The target is a Nitrosopumilus output domain-containing protein from Archaeoglobales, and the sequence used may be a single domain of it.

Target sequence: MIEYSSPRDLVITAVKNAIKKTDPTLLKILEVHLESREGKGLDMAYENPEKFVDSMRDLFGEYSGRFFELLLIQEVKELVGFKEQPNSLKEAIEILKTYVL

Starting binder, a 125-residue nanobody (VHH): DVQLVESGGGLVQPGGSLRLSCAASGRTISTLASGWFRQAPGKEREFVVAITRDGRTKDAVSLEGRFTISRDNAKNTVYLQINSLRPEDTAVYYCASEEVRSRYIRIAPNRFQYWGQGTLVTVSS

The two are predicted to dock like this:
């Protein structure tokens, strides 16, 4: 069965892809952090991208947090197929919503 | 496998209307999401309009609602109605389709699996 992703599922997949490209063990650490701090899962990246980026910065530090944001932006771009070059996860999600029907 | 064949292109006057057809074979269009793209000389292929399996539609905002997609399942055909034609609408128009299991589609060109050969629409200046 072909998996067809909602906008939310596309973003969750992008988060998983970005983390796996650096260190797959960090995925569980991120999930625990989001649950303990916000009561949320990876879908927070779709629902509140700015707060998700803040959480990544808090967990990984400002430099590494920004690095993961950039990787995540690129993963969203690749999964959706848009050509724009956003500078923030929030902007990437806004663009995604114009490309998914 | 799916084949798509566009027809209906030609030379039209500004302000005119045109309906393009995209006859599908190999699968019923009720199992597909479909869309229209266009490519003007020297430009990138751009999104025009799409329709999901469940009939929701989206058009490019820059086209000001002048482009409407529809389909006829009995004829296994997708249509593009173009109204108020302008010289800048001159392009090769492509029908595209994607097999999907979900309500959602991605409208970027690289997400569509099947493409027609294109039909040329020329709007005289």
């Amino acid at each position: 069965m072909i998996e067809y992703s909602s906008p939310r599922d596309l973003v969750i997949t992008a988060v998983k892809n970005a983390i796996k490209k650096t260190d797959p063990t960090l995925l569980k650490i991120l999930e625990v952090h989001l649950e303990s701090r916000e009561g949320k899962g990876l879908d927070m990246a779709y629902e509140n991208p700015e707060k998700f980026v803040d959480s990544m910065r808090d967990l990984f530090g400002e430099y590494s947090g920004r690095f993961f944001e950039l990787l995540l932006i690129q993963e969203v771009k690749e999964l959706v197929g848009f050509k724009e070059q956003p500078n923030s996860l929030k902007e990437a999600i806004e663009i995604l919503k114009t490309y998914v029907l | 496998d799916v084949q798509l064949v566009e027809s209906g292109g030609g030379l039209v006057q500004p302000g005119g209307s045109l309906r393009l057809s995209c006859a599908a074979s190999g699968r019923t269009i009720s199992t597909l999401a479909s869309g229209w793209f266009r490519q003007a000389p020297g430009k990138e292929r751009e999104f025009v309009v799409a329709i999901t399996r469940d009939g929701r539609t989206k058009d490019a905002v820059s086209l000001e609602g002048r482009f409407t997609i529809s389909r006829d399942n009995a004829k296994n055909t997708v249509y593009l109605q173009i109204n108020s034609l302008r010289p800048e609408d001159t392009a090769v128009y492509y029908c595209a389709s994607e097999e999907v299991r979900s309500r959602y589609i991605r409208i970027a060109p690289n997400r569509f699996q099947y493409w027609g050969q294109g039909t040329l629409v020329t709007v005289s200046s």

The site combines helical target residues (Pro7, Leu10, Glu78 to Val80, Lys97 to Tyr99) with loop residues (Met1, Glu3 to Ser6, Gly81, Val100, Leu101). All structures and effects on binding reported here are computed, not measured. Numbering is sequential along each chain and follows no antibody scheme. Every substitution is in the binder, and each variant is compared with the working design, the best one so far. Initially this is the starting nanobody, which has no reliably predicted position on the target.

## Variant 1: positions 106 and 107

With p.Arg106Lys and p.Ile107Thr in CDR3, predicted affinity decreases relative to the working design. The first keeps a positive charge, and the second makes a hydrophobic side chain smaller and more polar. Neither design docks reliably, so contacts cannot explain the decline.

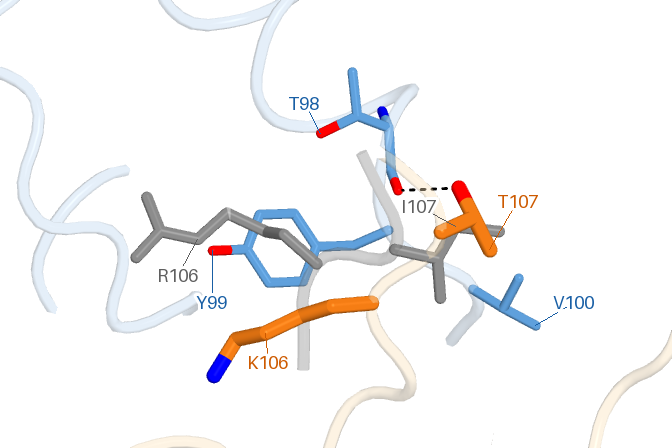
Binder p.Arg106Lys and p.Ile107Thr near target Thr98, Tyr99 and Val100, with the old binder overlaid on the new pose (old side chains gray, new ones orange, target residues blue). Only one of the repeated predictions is pictured each time, with dashes for its possible hydrogen bonds; a bond that most other predictions lack is treated as absent in the text.

## Variant 2: position 102

The CDR3 substitution p.Ser102Gly has essentially no effect on predicted binding. Glycine removes a hydroxyl and frees the backbone, but the placement of the binder stays uncertain. Ser102 is retained.

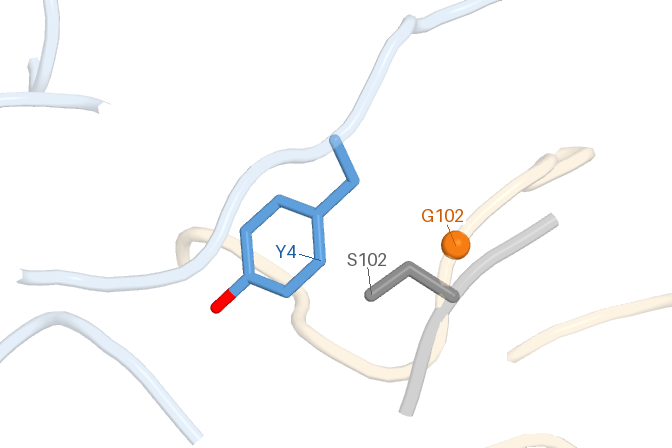
Binder p.Ser102Gly near target Tyr4.

## Variant 3: positions 104 and 108

For p.Tyr104Gln with p.Ala108Pro, the prediction is a probable impairment. CDR3 exchanges an aromatic ring for a polar amide and gains a backbone-restricting proline. With no dependable pose before or after, the cause is unresolved.

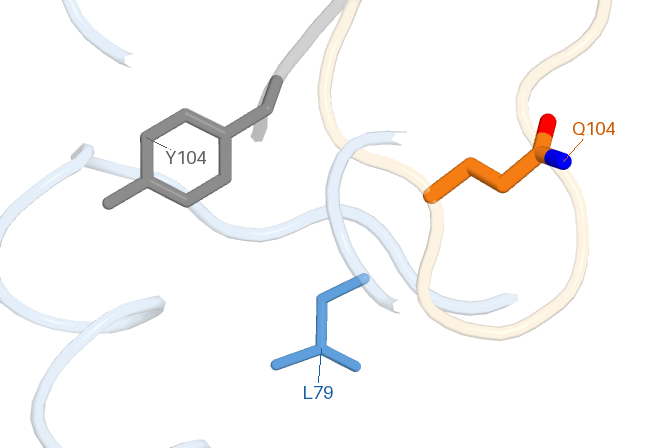
Binder p.Tyr104Gln near target Leu79, with the old binder overlaid on the new pose.

## Variant 4: position 99

The variant carrying p.Glu99Met has lower predicted affinity than the working design. A flexible hydrophobic side chain replaces an acid in CDR3, but no trustworthy contacts are available to interpret the result.

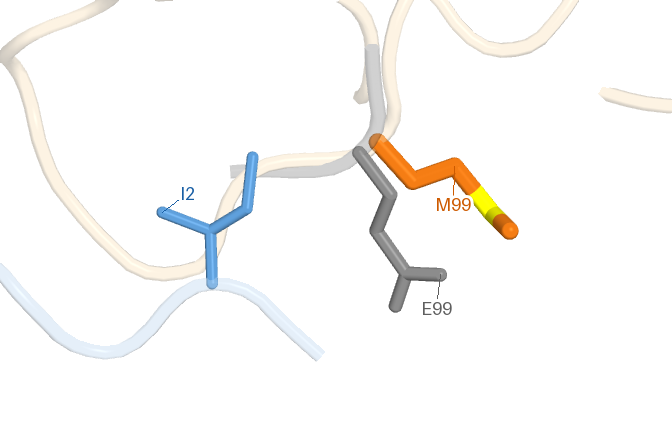
Binder p.Glu99Met near target Ile2.

## Variant 5: positions 104 and 106

Together, p.Tyr104Gly and p.Arg106Ile weaken predicted binding. One removes a side chain from CDR3, and the other replaces a charge with a branched hydrocarbon. The pose remains undefined, and the two effects cannot be separated.

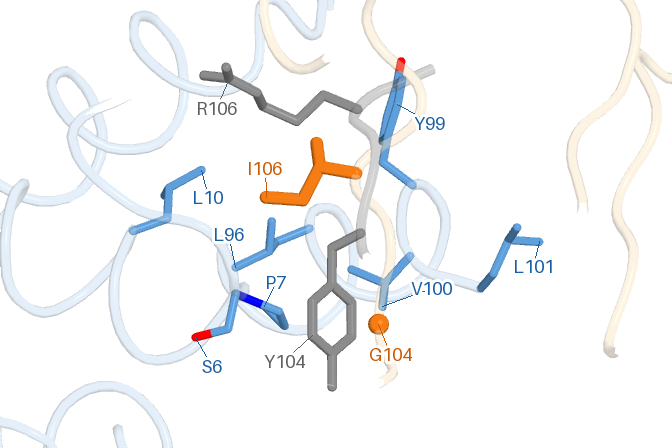
Binder p.Tyr104Gly and p.Arg106Ile near target Pro7, Leu10, Tyr99, Val100 and Leu101.

## Variant 6: positions 107 and 108

Combining p.Ile107Tyr and p.Ala108Pro is a probable setback for modelled binding. The pair adds bulk and rigidity to CDR3 without settling the binder on the target. Both variants with Pro108 fare worse, although neither tests it alone.

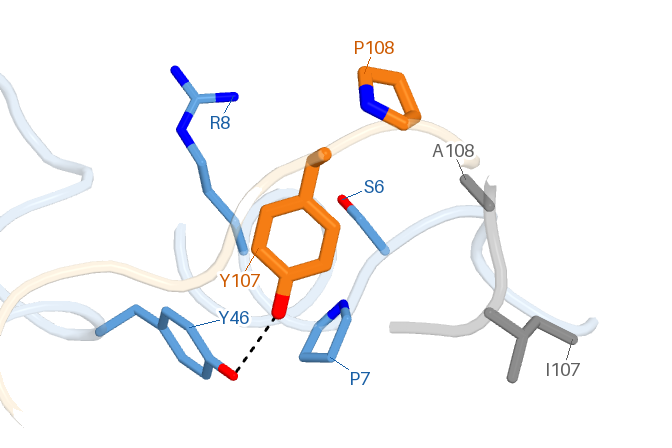
Binder p.Ile107Tyr and p.Ala108Pro near target Ser6, Pro7, Arg8 and Tyr46, with the old binder overlaid on the new pose.

## Variant 7: position 106

With p.Arg106Leu, predicted affinity increases relative to the working design. The binder now takes up a credible pose, in which its Leu106 rests against target Val100. A nonpolar side chain plausibly suits this surface better than arginine, whose charge is costly to bury. Isoleucine gave no such gain in variant 5, but it differs in shape and came with the loss of Tyr104. Leu106 enters the working design.

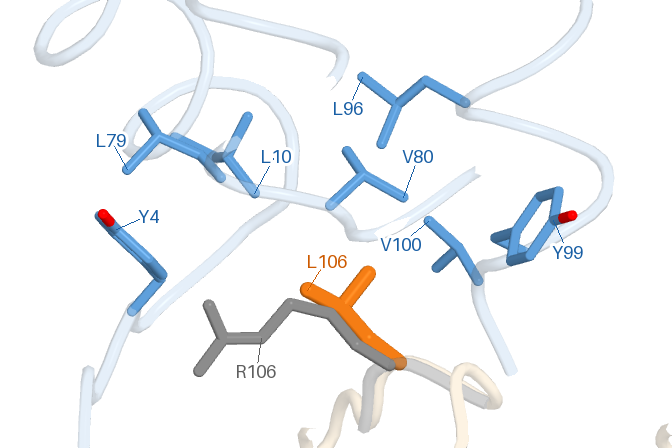
Binder p.Arg106Leu among target Tyr4, Leu10, Val80, Tyr99 and Val100.

## Variant 8: position 102

On the Leu106 background, p.Ser102Gly leaves predicted binding about the same. Binder Ser102 only grazes target Tyr4 and Ser5, and glycine keeps a marginal contact with Ser5, so there appears to be little to lose. Elsewhere, binder Arg101 gains contact with target Glu3, and Leu106 shifts from target Val100 to Leu10. The substitution is not adopted.

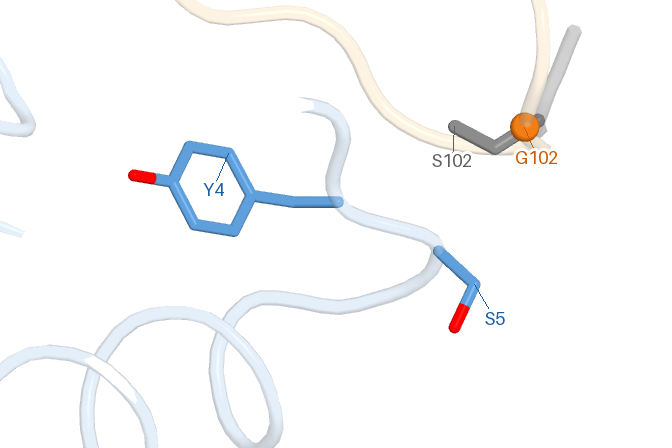
Binder p.Ser102Gly beside target Tyr4 and Ser5.

## Variant 9: position 56

For p.Arg56Tyr in CDR2, the prediction is a large impairment. Binder Arg56 lies against target Leu101, the last residue of the chain shown, and hydrogen-bonds to its backbone. With tyrosine, the complex no longer has a reliable pose. A rigid ring probably cannot reproduce the reach and hydrogen bonding of arginine.

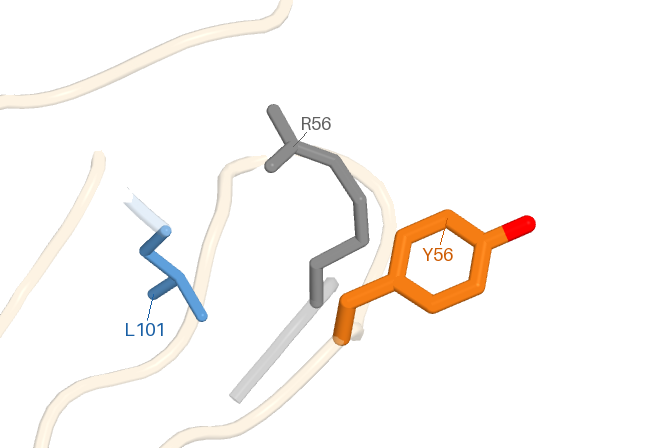
Binder p.Arg56Tyr near target Leu101.

## Variant 10: positions 107 and 108

The variant with p.Ile107Phe and p.Ala108Phe falls far below the working design in predicted affinity. Binder Ile107 makes a backbone-to-backbone hydrogen bond with target Tyr99 and leans on that residue, while Ala108 fits against target Gly81 and Tyr99. The defined pose is lost in the variant. Crowding by the rings is a likely cause, though neither can be blamed individually.

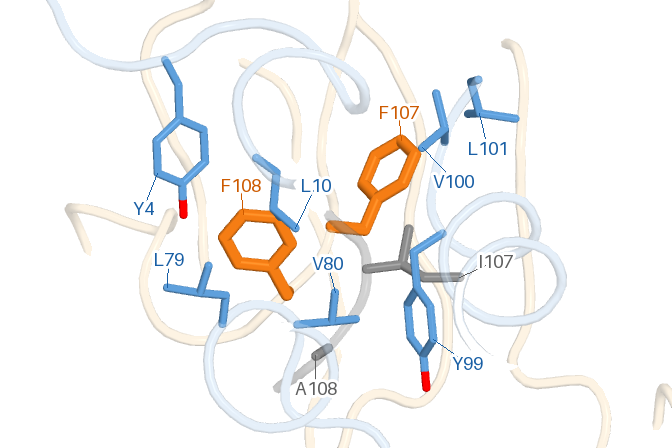
Binder p.Ile107Phe and p.Ala108Phe near target Leu79, Val80, Tyr99 and Val100.

## Variant 11: positions 105 and 111

The CDR3 pair p.Ile105Glu and p.Arg111Tyr greatly weakens predicted binding. In the working design, binder Ile105 touches target Leu101 and shares a backbone hydrogen bond with it, and Arg111 bonds to the backbone of target Ile2. The variant cannot be placed with confidence. An acid beside a leucine, the loss of a long hydrogen-bond donor, or both could be responsible.

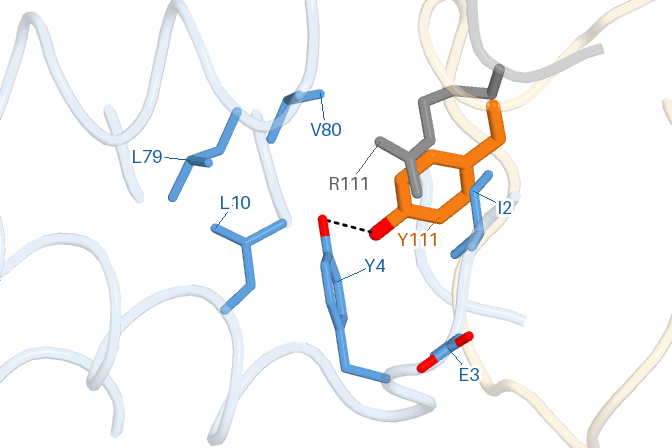
Binder p.Arg111Tyr near target Ile2, Glu3, Tyr4, Leu79 and Val80.

## Variant 12: positions 110 and 111

For p.Asn110Asp with p.Arg111Lys in CDR3, the prediction is a probable improvement. Binder residue 110 only brushes target Val80 and Gly81 in either form. Whereas Arg111 bonds to the backbone of target Ile2, Lys111 bonds to that of Leu79 and lies against Val80. Binder Leu106 moves from target Val100 to Leu10, and a salt bridge between binder Glu44 and target Lys83 is lost.

Lysine seems well suited to offering an amine to the backbone while its hydrocarbon stem covers a valine, but its contribution is not isolated. Both substitutions are carried forward.

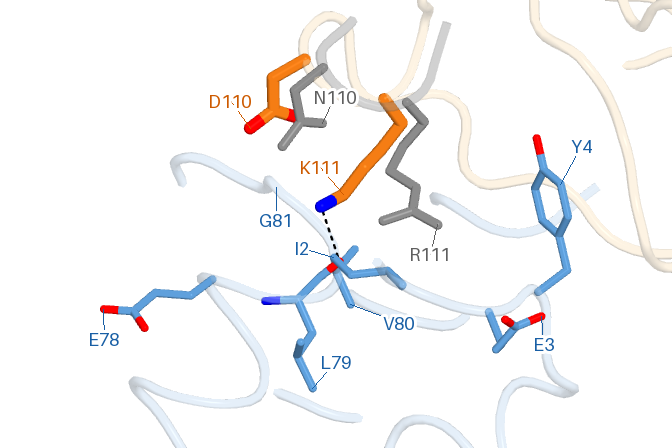
Binder p.Asn110Asp and p.Arg111Lys near target Ile2, Leu79, Val80 and Gly81.

## Variant 13: positions 58 and 101

With p.Lys58Met in CDR2 and p.Arg101Val in CDR3, predicted affinity drops sharply. Binder Lys58 hydrogen-bonds to the backbone of target Thr98 and Val100 and contacts Leu101. Binder Arg101 touches target Met1 and forms a salt bridge with Glu3. Neither replacement side chain can make these polar interactions, which may be why the pose becomes unreliable.

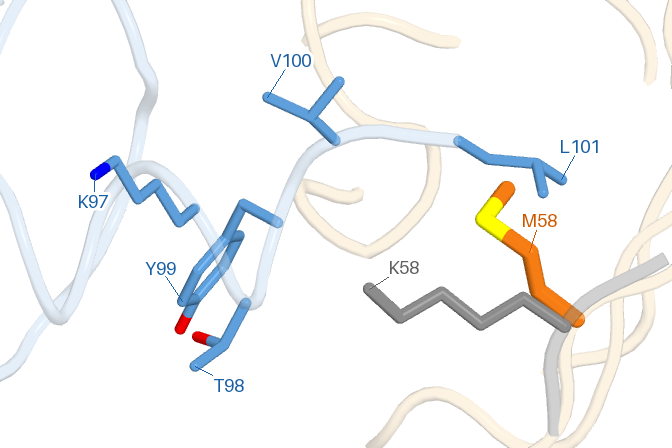
Binder p.Lys58Met near target Lys97 to Leu101, with the variant overlaid on the earlier design's pose.

## Variant 14: positions 56 and 102

Together, p.Arg56Tyr and p.Ser102Pro severely weaken predicted binding. Binder Arg56 holds target Leu101 through packing and a backbone hydrogen bond, while Ser102 merely skims target Tyr4 and Ser5. No dependable pose remains. Tyr56 alone had this effect in variant 9, so the result says little about proline.

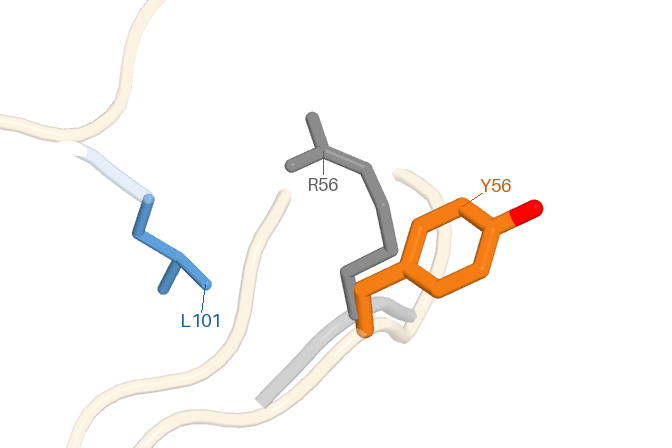
Binder p.Arg56Tyr near target Leu101, with the variant overlaid on the earlier design's pose.

## Variant 15: position 98

The CDR3 substitution p.Glu98Gln is a probable improvement in modelled binding. Neither side chain makes a persistent contact with the target, so contacts do not explain the gain. Removing the negative charge may act indirectly, through loop shape or overall electrostatics. Gln98 joins the working design.

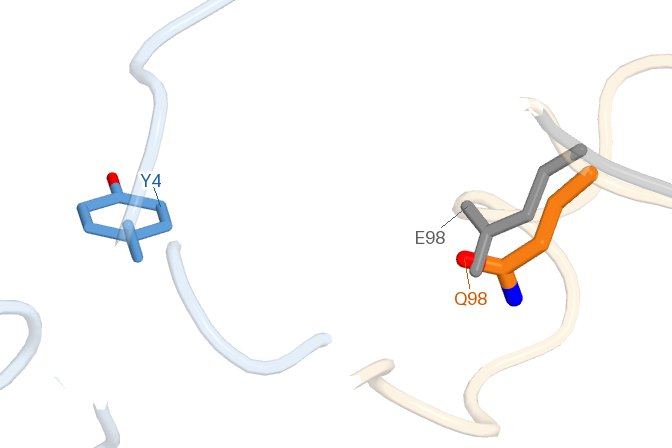
Binder p.Glu98Gln, shown with target Tyr4.

## Variant 16: positions 52 and 56

The variant with p.Thr52Leu and p.Arg56Trp in CDR2 has far lower predicted affinity than the working design. Binder Leu52 touches target Leu101, as Thr52 does. Trp56, however, keeps no lasting contact with the target, giving up both the packing and the hydrogen bond of arginine. This agrees with the tyrosine results, although Leu52 may add to the loss.

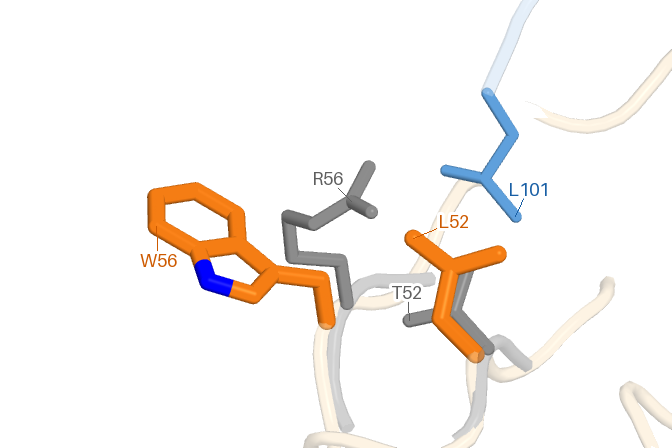
Binder p.Thr52Leu and p.Arg56Trp near target Leu101.

## Variant 17: position 56

On the current background, p.Arg56Tyr weakens predicted binding. The binder keeps a pose this time, and the decline is smaller than in variant 9. Its Tyr56 makes only glancing contact with target Leu101 and lacks the hydrogen bond to that residue's backbone. This single substitution supports the inference that an aromatic ring is a poor stand-in for Arg56.

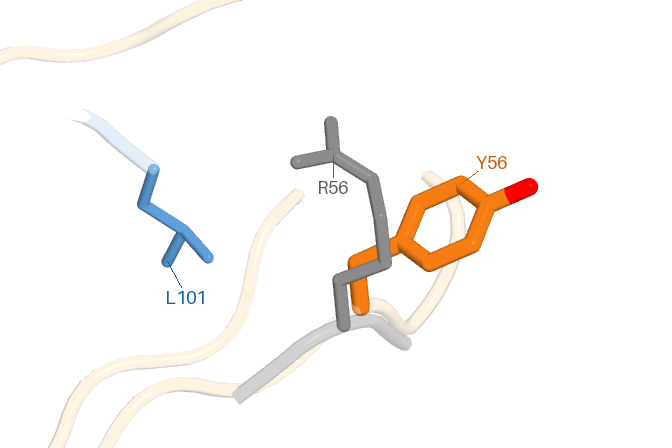
Binder p.Arg56Tyr beside target Leu101.

## Variant 18: positions 105 and 106

For p.Ile105Leu with p.Leu106Met, the prediction is a large impairment. Binder Leu105 preserves the backbone hydrogen bond and packing with target Leu101. Binder Leu106 by now contacts target Leu10 and Val80, but Met106 meets Val100 instead, and binder Lys58 loses its hydrogen bond to the Val100 backbone. Both substitutions are conservative, which suggests that shape matters here as well as hydrophobicity, though their effects are not separated.

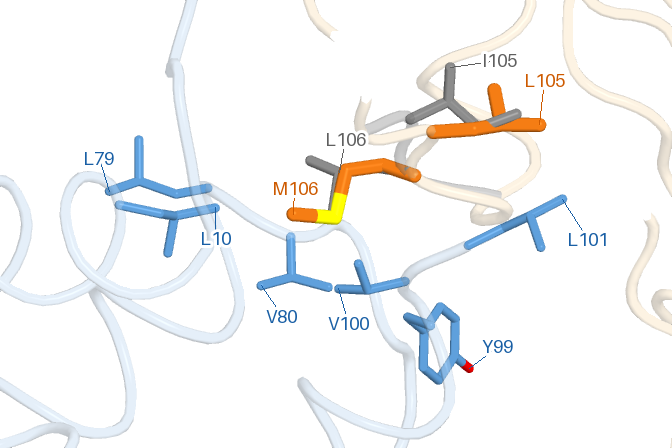
Binder p.Ile105Leu and p.Leu106Met among target Leu10, Val80, Val100 and Leu101.

## Variant 19: positions 104 and 107

With p.Tyr104Leu and p.Ile107Leu, predicted affinity increases relative to the working design. Binder Leu104 keeps the tyrosine's contacts with target Ser6, Pro7 and Val100 and adds Tyr4. Binder Leu107 retains the backbone hydrogen bond and packing with target Tyr99 and also reaches Val100 and Leu101. Binder Lys58 gains a hydrogen bond to the backbone of target Lys97 and contact with Thr98. In exchange, binder Ser102 no longer rests on target Ser5, nor Leu106 on Val80.

The leucines appear to fit this largely nonpolar surface more fully, but neither can take sole credit. Both are kept.

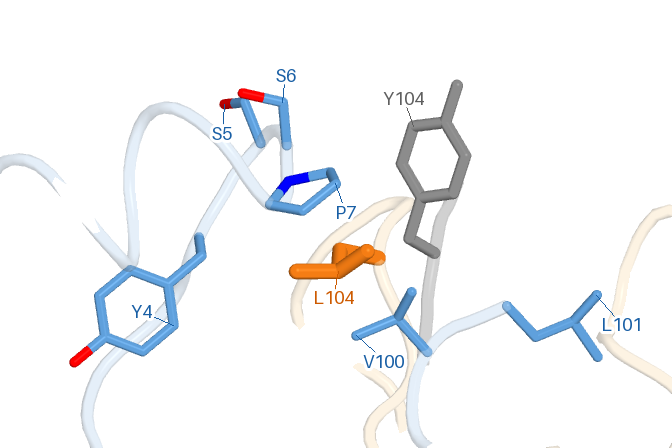
Binder p.Tyr104Leu beside target Tyr4, Ser6, Pro7 and Val100.

## Final design and target preferences

Variant 19 is the best design overall, with a confidently modelled interface and far better predicted binding than the start. It carries p.Glu98Gln, p.Tyr104Leu, p.Arg106Leu, p.Ile107Leu, p.Asn110Asp and p.Arg111Lys.

Final sequence: DVQLVESGGGLVQPGGSLRLSCAASGRTISTLASGWFRQAPGKEREFVVAITRDGRTKDAVSLEGRFTISRDNAKNTVYLQINSLRPEDTAVYYCASQEVRSRLILLAPDKFQYWGQGTLVTVSS

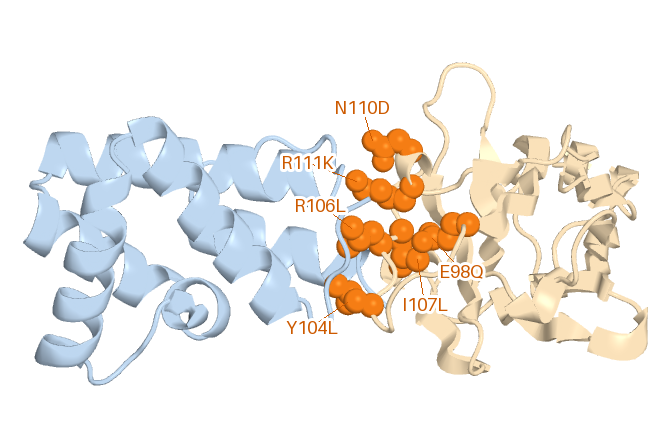
The whole final complex, with the target pale blue, the binder pale orange and the side chains that differ from the start as orange spheres.

The predictions favor a binder that grips the end of the target chain, Lys97 to Leu101, from both CDR2 and CDR3. In CDR2, this calls for long, basic hydrogen-bond donors: Arg56 for the backbone of target Leu101, and Lys58 for that of Lys97 and Val100. Binder Thr52 adds packing against Leu101.

In CDR3, they favor an aliphatic stretch. Binder Ile105 and Leu107 pair their backbones with target Leu101 and Tyr99, respectively. Leu104 covers target Tyr4, Ser6, Pro7 and Val100, Leu106 meets Leu10, and the small Ala108 fits against Gly81 and Tyr99. Polar contacts flank this core, with binder Lys111 bonding to the backbone of target Leu79 and Ser102 to that of Tyr4, although glycine at 102 is about neutral in earlier designs. Binder Arg101 lies against target Glu3. Glutamine is preferred to glutamate at binder position 98, for reasons the contacts do not reveal.

The clearest things to avoid are an aromatic residue at binder position 56 and a return to arginine at 106. Evidence from paired substitutions, which is less specific, also argues against rings at 107 and 108, glycine or glutamine at 104, an acid at 105, methionine at 106, and removal of the basic side chains at 58, 101 and 111.